Mutating a nanobody against a YdhG-like protein

The target is a YdhG-like domain-containing protein from Micrococcales: MSRMGEVDEYVAGLDEPARSAIAAVYRVARATIPDAVEGRGYGMPALRYRDAALLSVMQAKAHLGLYPFSPAVIAALADELAGFDTAKGTIRFTPQHPLPDDLVERLVSLRRDEIDASVGGRR

The starting binder is a nanobody (VHH): QWQLVESGGGLVQAGGSLRLSCTASGFTISDYAVGWYRQTAGNEREWVAFIAWDGVTAYADSVKGRFTISRDNAKNTVYLQMNSLKPEDTAVYYCATWELPTGPDTREKVYWGQGTPVTVSS

Modelled complex:
């Protein structure tokens, strides 16, 4: 059996319009952080970077959720996120009201920088 | 400190149902994500279901429509309701949670329960 990555497997199992909406976020994230690999973070299918959870995007019953795994990243982008519900460290969006590509780029870039700072200090 | 204890496993015939429980001590389970995993001999643990701190759930394709994850905050417990069980669902079932990073370390720390065995006979 060939092995699909955890993110690709999750996305392949979704129905439209959720599948395309979530795939679009992951496409931007992978283009922004080409070193990211598929795995799990906090039990969710997620992109990982340098052995830390980078990003997860999941379907809920009434919305889609982006998990940046960082309260600080959400706080840093509060003005840009004003049109989205950001409760409990989750950014909620829908296929009809998607996150702009440049916002996704900024989210993952800030999280990457946070991870890089953490890894650089571990030794 | 942080502990998870699974219960509710057992022997059941195909087509039957079981409800697994994952009870937390040392922390408030609703503040964290909880996942259910299962493992057969000689294989790695396989993800089954997940509930996020905000209540979002997800399921592996092999269990969608048959398994339901839920949470009872008053009992500090997450449940896995398993219906229409098949022999291929036979495994040891584990719950897991992840401590959120709060300092310069950005890696999550995983906590596992001890496991509860489930056998589905044909």
């Amino acid at each position: 059996m060939s092995r699909m990555g955890e993110v690709d497997e999750y996305v392949a199992g979704l129905d439209e319009p959720a599948r395309s909406a979530i795939a679009a976020v992951y496409r931007v994230a992978r283009a922004t952080i080409p070193d990211a690999v598929e795995g799990r973070g906090y039990g969710m299918p997620a992109l990982r970077y340098r052995d830390a959870a980078l990003l997860s995007v999941m379907q809920a019953k009434a919305h889609l959720g982006l998990y940046p795994f960082s309260p600080a990243v959400i706080a840093a982008l509060a003005d840009e996120l004003a049109g989205f519900d950001t409760a409990k460290g989750t950014i909620r969006f829908t296929p009809q009201h998607p996150l702009p590509d440049d916002l996704v780029e900024r989210l993952v870039s800030l999280r990457r920088d946070e991870i890089d700072a953490s890894v650089g200090g571990r030794r | 400190q942080w502990q998870l204890v699974e219960s509710g496993g057992g022997l059941v015939q195909a087509g039957g149902s079981l409800r697994l429980s994952c009870t937390a001590s040392g922390f408030t389970i609703s503040d964290y994500a909880v996942g259910w995993y299962r493992q057969t001999a000689g294989n790695e643990r396989e993800w089954v279901a997940f509930i996020a701190w905000d209540g979002v759930t997800a399921y592996a394709d092999s269990v969608k429509g048959r398994f339901t994850i839920s949470r009872d905050n008053a009992k500090n417990t997450v449940y896995l309701q398993m219906n229409s069980l098949k022999p291929e669902d036979t495994a040891v079932y584990y719950c897991a949670t992840w401590e959120l990073p709060t300092g310069p370390d950005t890696r999550e720390k995983v906590y596992w329960g001890q496991g509860t065995p489930v056998t589905v006979s044909s």

The site centers on a target loop bearing Tyr42 and Gly43, with the strand residues Met44, Met58 and Tyr67 nearby. From CDR2, binder Phe50 and Trp53 cover much of this surface, while Asp54 hydrogen-bonds to target Tyr67. From CDR3, binder Trp98, Leu100, Pro101 and Glu108 gather around target Tyr42, and binder Thr106 reaches the target helix that carries Ile115 and Ser118.

Residues are numbered sequentially along each chain, with no antibody scheme. All structures and outcomes here are computed predictions, and none comes from an experiment. Each variant is built on and compared with the reference, the best design so far.

Variant 1. For p.Trp98Met in CDR3, the model expects binding to fall. Tryptophan lies against target Tyr42 and Gly43, whereas methionine touches only Tyr42, adding a hydrogen bond to it from its backbone. The pose shifts, and binder Trp53 and Asp54 lose their hydrogen bonds to target Lys88 and Tyr67, respectively. The broad indole ring may therefore help seat the whole binder.

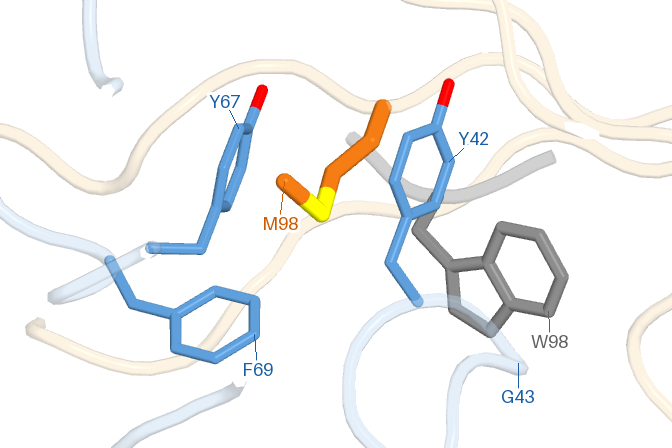
The p.Trp98Met mutation, with the old side chain gray, the new one orange, and target Tyr42, Gly43, Tyr67 and Phe69 blue. The close-ups each come from a single predicted structure, whose polar contacts are dashed; a bond that most other predictions lack is treated as absent in the text.

Variant 2. Pairing p.Trp98Thr with p.Arg107Tyr in CDR3 is predicted to produce much looser binding than the reference. Binder Arg107 touches target Asp51 and Ala52, though it also sits near the like charge of target Arg122. The variant cannot be placed reliably, so its contacts are unknown. Threonine probably cannot fill the indole's space, but either mutation could be responsible.

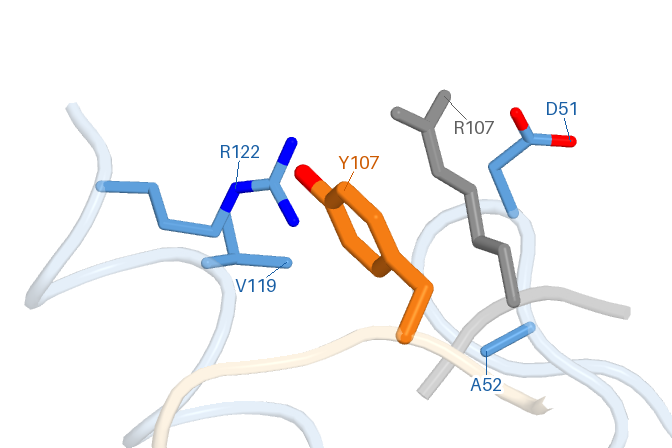
The p.Arg107Tyr mutation beside target Asp51, Ala52, Val119 and Arg122.

Variant 3. Carrying p.Asp54Tyr and p.Ala58Tyr in CDR2, the binder is expected to attach far less firmly. In the reference, Asp54 bonds to target Tyr67 and Ala58 rests on target Tyr10. No dependable pose emerges with the tyrosines. Crowding or the loss of the aspartate's bond could explain this, and the pair does not separate these causes.

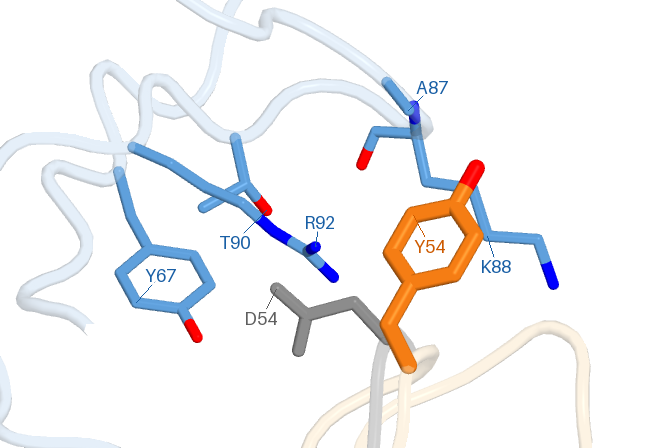
The p.Asp54Tyr mutation laid onto the reference pose, near target Tyr67, Lys88, Thr90 and Arg92.

Variant 4. In the model, p.Leu100Met in CDR3 appears to improve binding. Both side chains lean on target Tyr42, so the contacts do not explain the gain, although flexible methionine may fit the ring more comfortably than branched leucine. This variant becomes the reference.

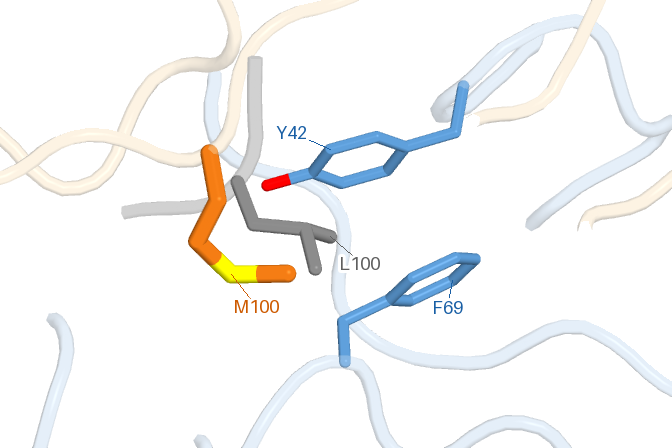
The p.Leu100Met mutation beside target Tyr42 and Phe69.

Variant 5. For p.Phe50Ser in CDR2 with p.Glu108Leu in CDR3, the model expects binding to fall sharply. Binder Phe50 covers target Gly43, Met44 and Met58. Binder Glu108 forms a salt bridge with target Arg48 and a hydrogen bond to the backbone of target Tyr42. Serine gives up the nonpolar surface and leucine the charge, which may be why no convincing pose is found.

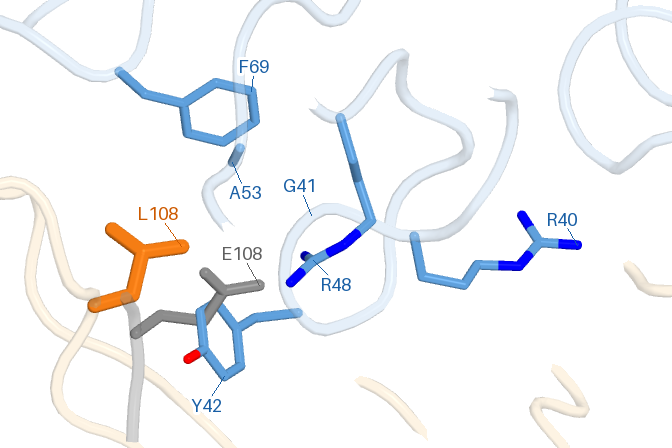
The p.Glu108Leu mutation with target Gly41, Tyr42, Arg48 and their neighbors.

Variant 6. Combining p.Phe50Tyr and p.Trp98Tyr is predicted to give much looser binding than the reference. Both original rings meet target Gly43, whose lack of a side chain lets them approach the backbone closely. The replacements are still aromatic, yet the binder's placement becomes uncertain. Aromatic character alone seems insufficient at one or both positions.

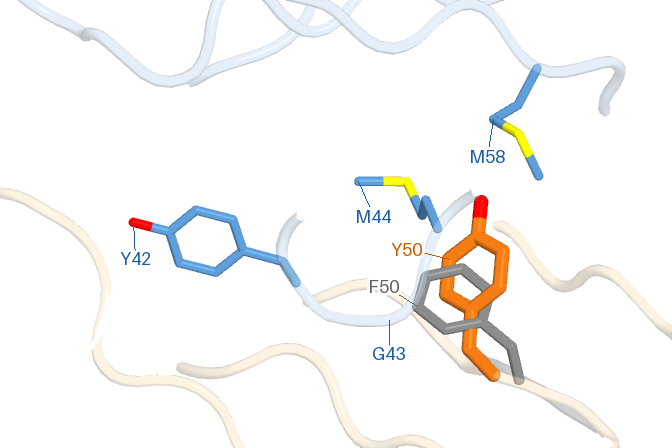
The p.Phe50Tyr mutation beside target Tyr42, Gly43, Met44 and Met58.

Variant 7. Carrying p.Trp98His, the binder is expected to attach less firmly. Histidine keeps the contacts with target Tyr42 and Gly43 and adds a hydrogen bond to the Gly43 backbone, while binder Glu108 gains contact with target Gly41. As with methionine, a new hydrogen bond apparently does not repay the loss of tryptophan's large surface.

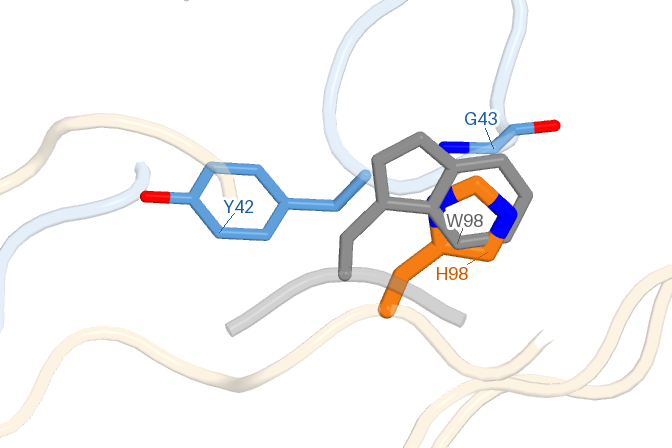
The p.Trp98His mutation beside target Tyr42 and Gly43.

Variant 8. In the model, p.Thr57His in CDR2 appears to impair binding. Threonine only grazes target Gln59, and histidine makes no lasting contact, so the interface offers little explanation. The β-branched threonine may help maintain the shape of CDR2.

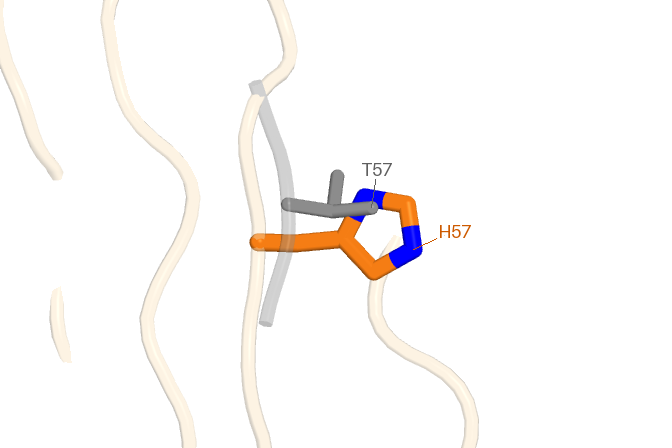
The p.Thr57His mutation, with no target residue near enough to draw.

Variant 9. For p.Phe50Tyr with p.Trp98Met, the model expects binding to fall steeply. Both rings over target Gly43 are replaced, and no reliable pose results. Methionine alone still allows a pose in variant 1, which hints that tyrosine's hydroxyl is unwelcome near target Met44 and Met58. The comparison is imperfect because binder position 100 also differs.

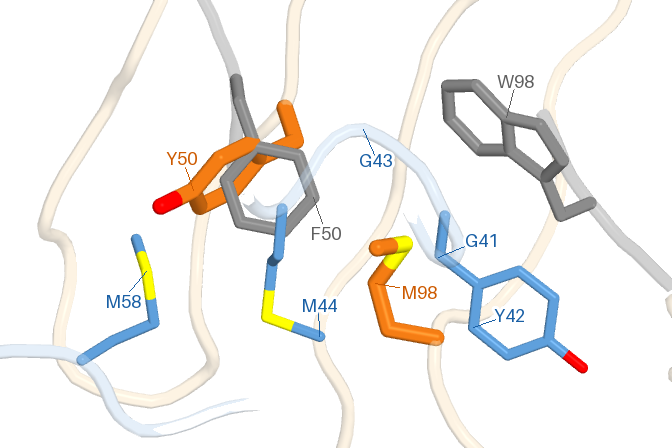
The p.Phe50Tyr and p.Trp98Met mutations with target Gly41, Tyr42, Gly43, Met44 and Met58.

Variant 10. Together, p.Asp54Glu and p.Thr57His are predicted to produce looser binding than the reference. Aspartate hydrogen-bonds to target Tyr67 and Thr90. The longer glutamate instead bonds to target His63, forms a salt bridge with target Arg92 and pairs backbones with target Lys61. Binder Phe50 gains contact with target Pro45, but binder Trp53 loses its bond to the target Lys88 backbone. His57 again finds no steady partner and is unfavorable alone, so the glutamate's own effect is unclear.

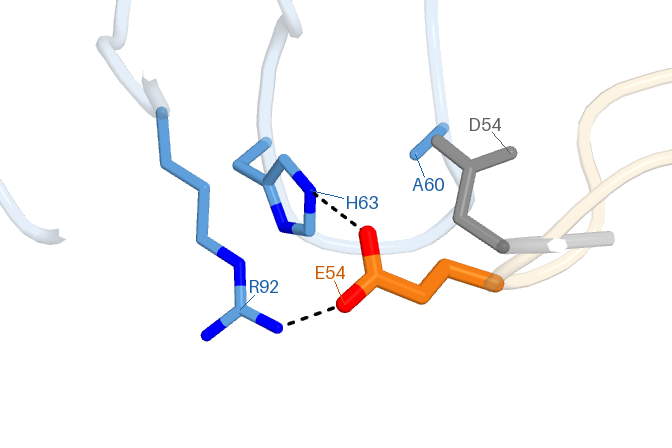
The p.Asp54Glu mutation, with the old binder laid onto the new pose near target Ala60, His63 and Arg92.

Variant 11. Carrying p.Phe50Leu and p.Glu108Pro, the binder is expected to attach far less firmly. Leucine stays nonpolar but offers no flat face to target Gly43 and Met44. Proline cannot form the salt bridge to target Arg48 and also restricts the backbone. Without a trustworthy pose, both explanations remain inferences.

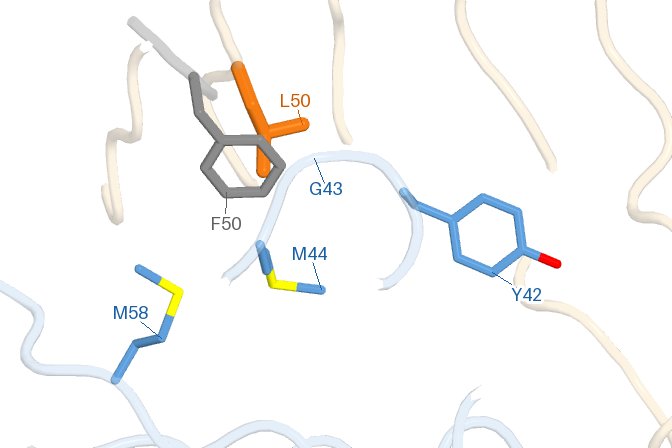
The p.Phe50Leu mutation beside target Tyr42, Gly43, Met44 and Met58.

Variant 12. In the model, p.Phe50Leu with p.Glu108Trp appears to impair binding severely. Tryptophan could in principle stack on target Tyr42, but it lacks the glutamate's charge for target Arg48. The binder again has no well-defined placement, and the accompanying leucine prevents blaming position 108 alone.

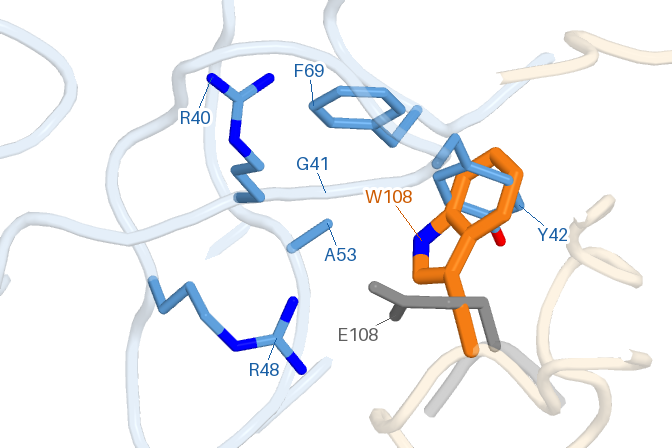
The p.Glu108Trp mutation laid onto the reference pose, with target Gly41, Tyr42, Arg48 and their neighbors.

Variant 13. For p.Pro101Trp with p.Glu108Pro, both in CDR3, the model expects binding to fall sharply. Binder Pro101 only brushes target Tyr42, while Glu108 engages both that residue and target Arg48. The pose is unresolved even with binder Phe50 intact. Losing the salt bridge, adding bulk and reshaping the loop by moving a proline are all plausible causes.

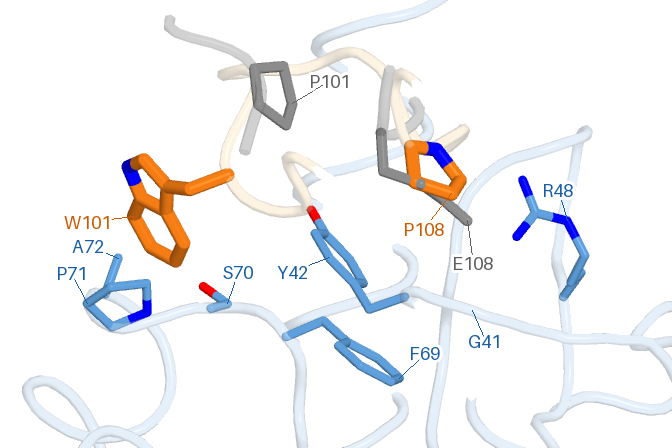
The p.Pro101Trp and p.Glu108Pro mutations laid onto the reference pose, near target Tyr42, Arg48, Phe69 and Pro71.

Variant 14. Compared with the reference, p.Val56Phe in CDR2 is predicted to produce much looser binding. Valine touches target Ala60, and phenylalanine extends to target Met58, Gln59 and Tyr67 as well. Binder Trp53 gains contact with target Thr90, but binder Asp54 no longer rests against Tyr67. The ring may intrude on its neighbor, so touching more of the target need not mean fitting it better.

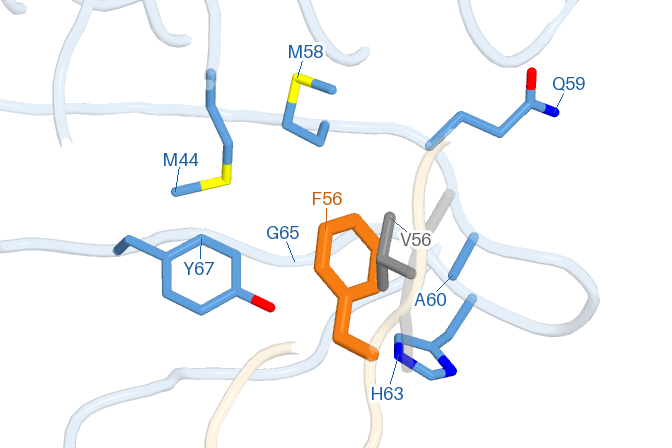
The p.Val56Phe mutation among target Met58, Gln59, Ala60, Tyr67 and their neighbors.

Variant 15. Carrying p.Ser30Asp in CDR1 and p.Thr106Val in CDR3, the binder is expected to attach far more firmly. Ser30 has no stable partner, whereas Asp30 bonds through its backbone to target Lys88 and brings a complementary charge. In the reference, Thr106 touches only target Ser118. Valine, similar in shape but nonpolar, lies along target Glu114, Ile115 and Ser118, and its backbone bonds to target Arg111. Elsewhere, Lys88 gains a bond from the backbone of binder Trp53 and a contact with binder Met100, and binder Arg107 bonds to the backbone of target Arg50. Neither mutation can claim the gain alone, and both pass into the new reference.

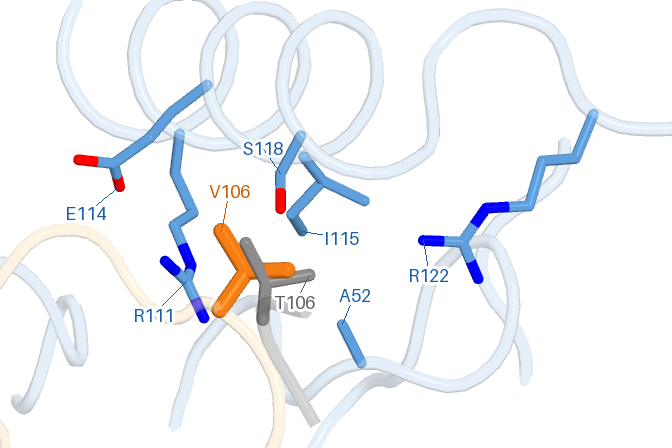
The p.Thr106Val mutation with target Arg111, Glu114, Ile115, Ser118 and their neighbors.

Variant 16. In the model, p.Ala58Leu in CDR2 with p.Met100Arg in CDR3 appears to improve binding. Alanine scarcely reaches target Tyr10 and Met58, while leucine settles against both and against target Pro45, although binder Phe50 loses contact with Met58. Arginine touches target Lys88 just as methionine does. Better filling of a nonpolar patch is a plausible reason, but neither mutation is tested alone. Both are kept.

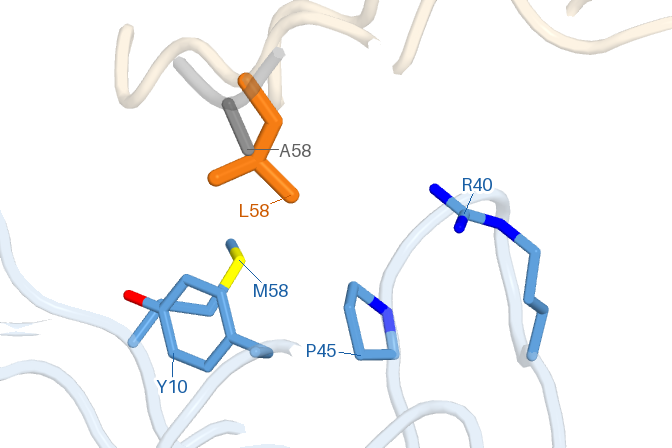
The p.Ala58Leu mutation beside target Tyr10, Arg40, Pro45 and Met58.

The best design overall is variant 16, which is predicted to bind far more tightly than the starting nanobody. It differs from the start by p.Ser30Asp, p.Ala58Leu, p.Leu100Arg (by way of methionine) and p.Thr106Val.

Its sequence is: QWQLVESGGGLVQAGGSLRLSCTASGFTIDDYAVGWYRQTAGNEREWVAFIAWDGVTLYADSVKGRFTISRDNAKNTVYLQMNSLKPEDTAVYYCATWERPTGPDVREKVYWGQGTPVTVSS

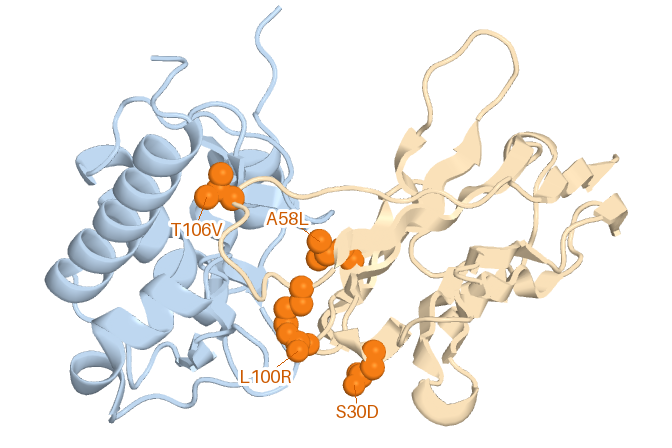
The final complex, with the target pale blue, the binder pale orange and the side chains that differ from the start as orange spheres.

The predictions favor a binder that covers the target's stretch from Tyr42 to Met44 with the aromatic side chains of Phe50, Trp53 and Trp98. The evidence is clearest for Trp98, where both single replacements lower predicted binding. Around this core, the favored design places acidic residues: binder Asp30 and Glu108 form salt bridges with target Lys88 and Arg48, respectively, and binder Asp54 hydrogen-bonds to target Tyr67.

The predictions also favor moderate aliphatic side chains at the edges, with binder Leu58 against target Tyr10, Pro45 and Met58, and binder Val106 against the target helix, though each arrives with a partner mutation. Binder position 100 accepts a long, flexible methionine or arginine. The changes to avoid are a smaller residue at binder position 98, a bulky ring at 56 and histidine at 57. Binder Phe50 and Glu108 are also best retained, since every pair of mutations that alters either is predicted to bind far more weakly.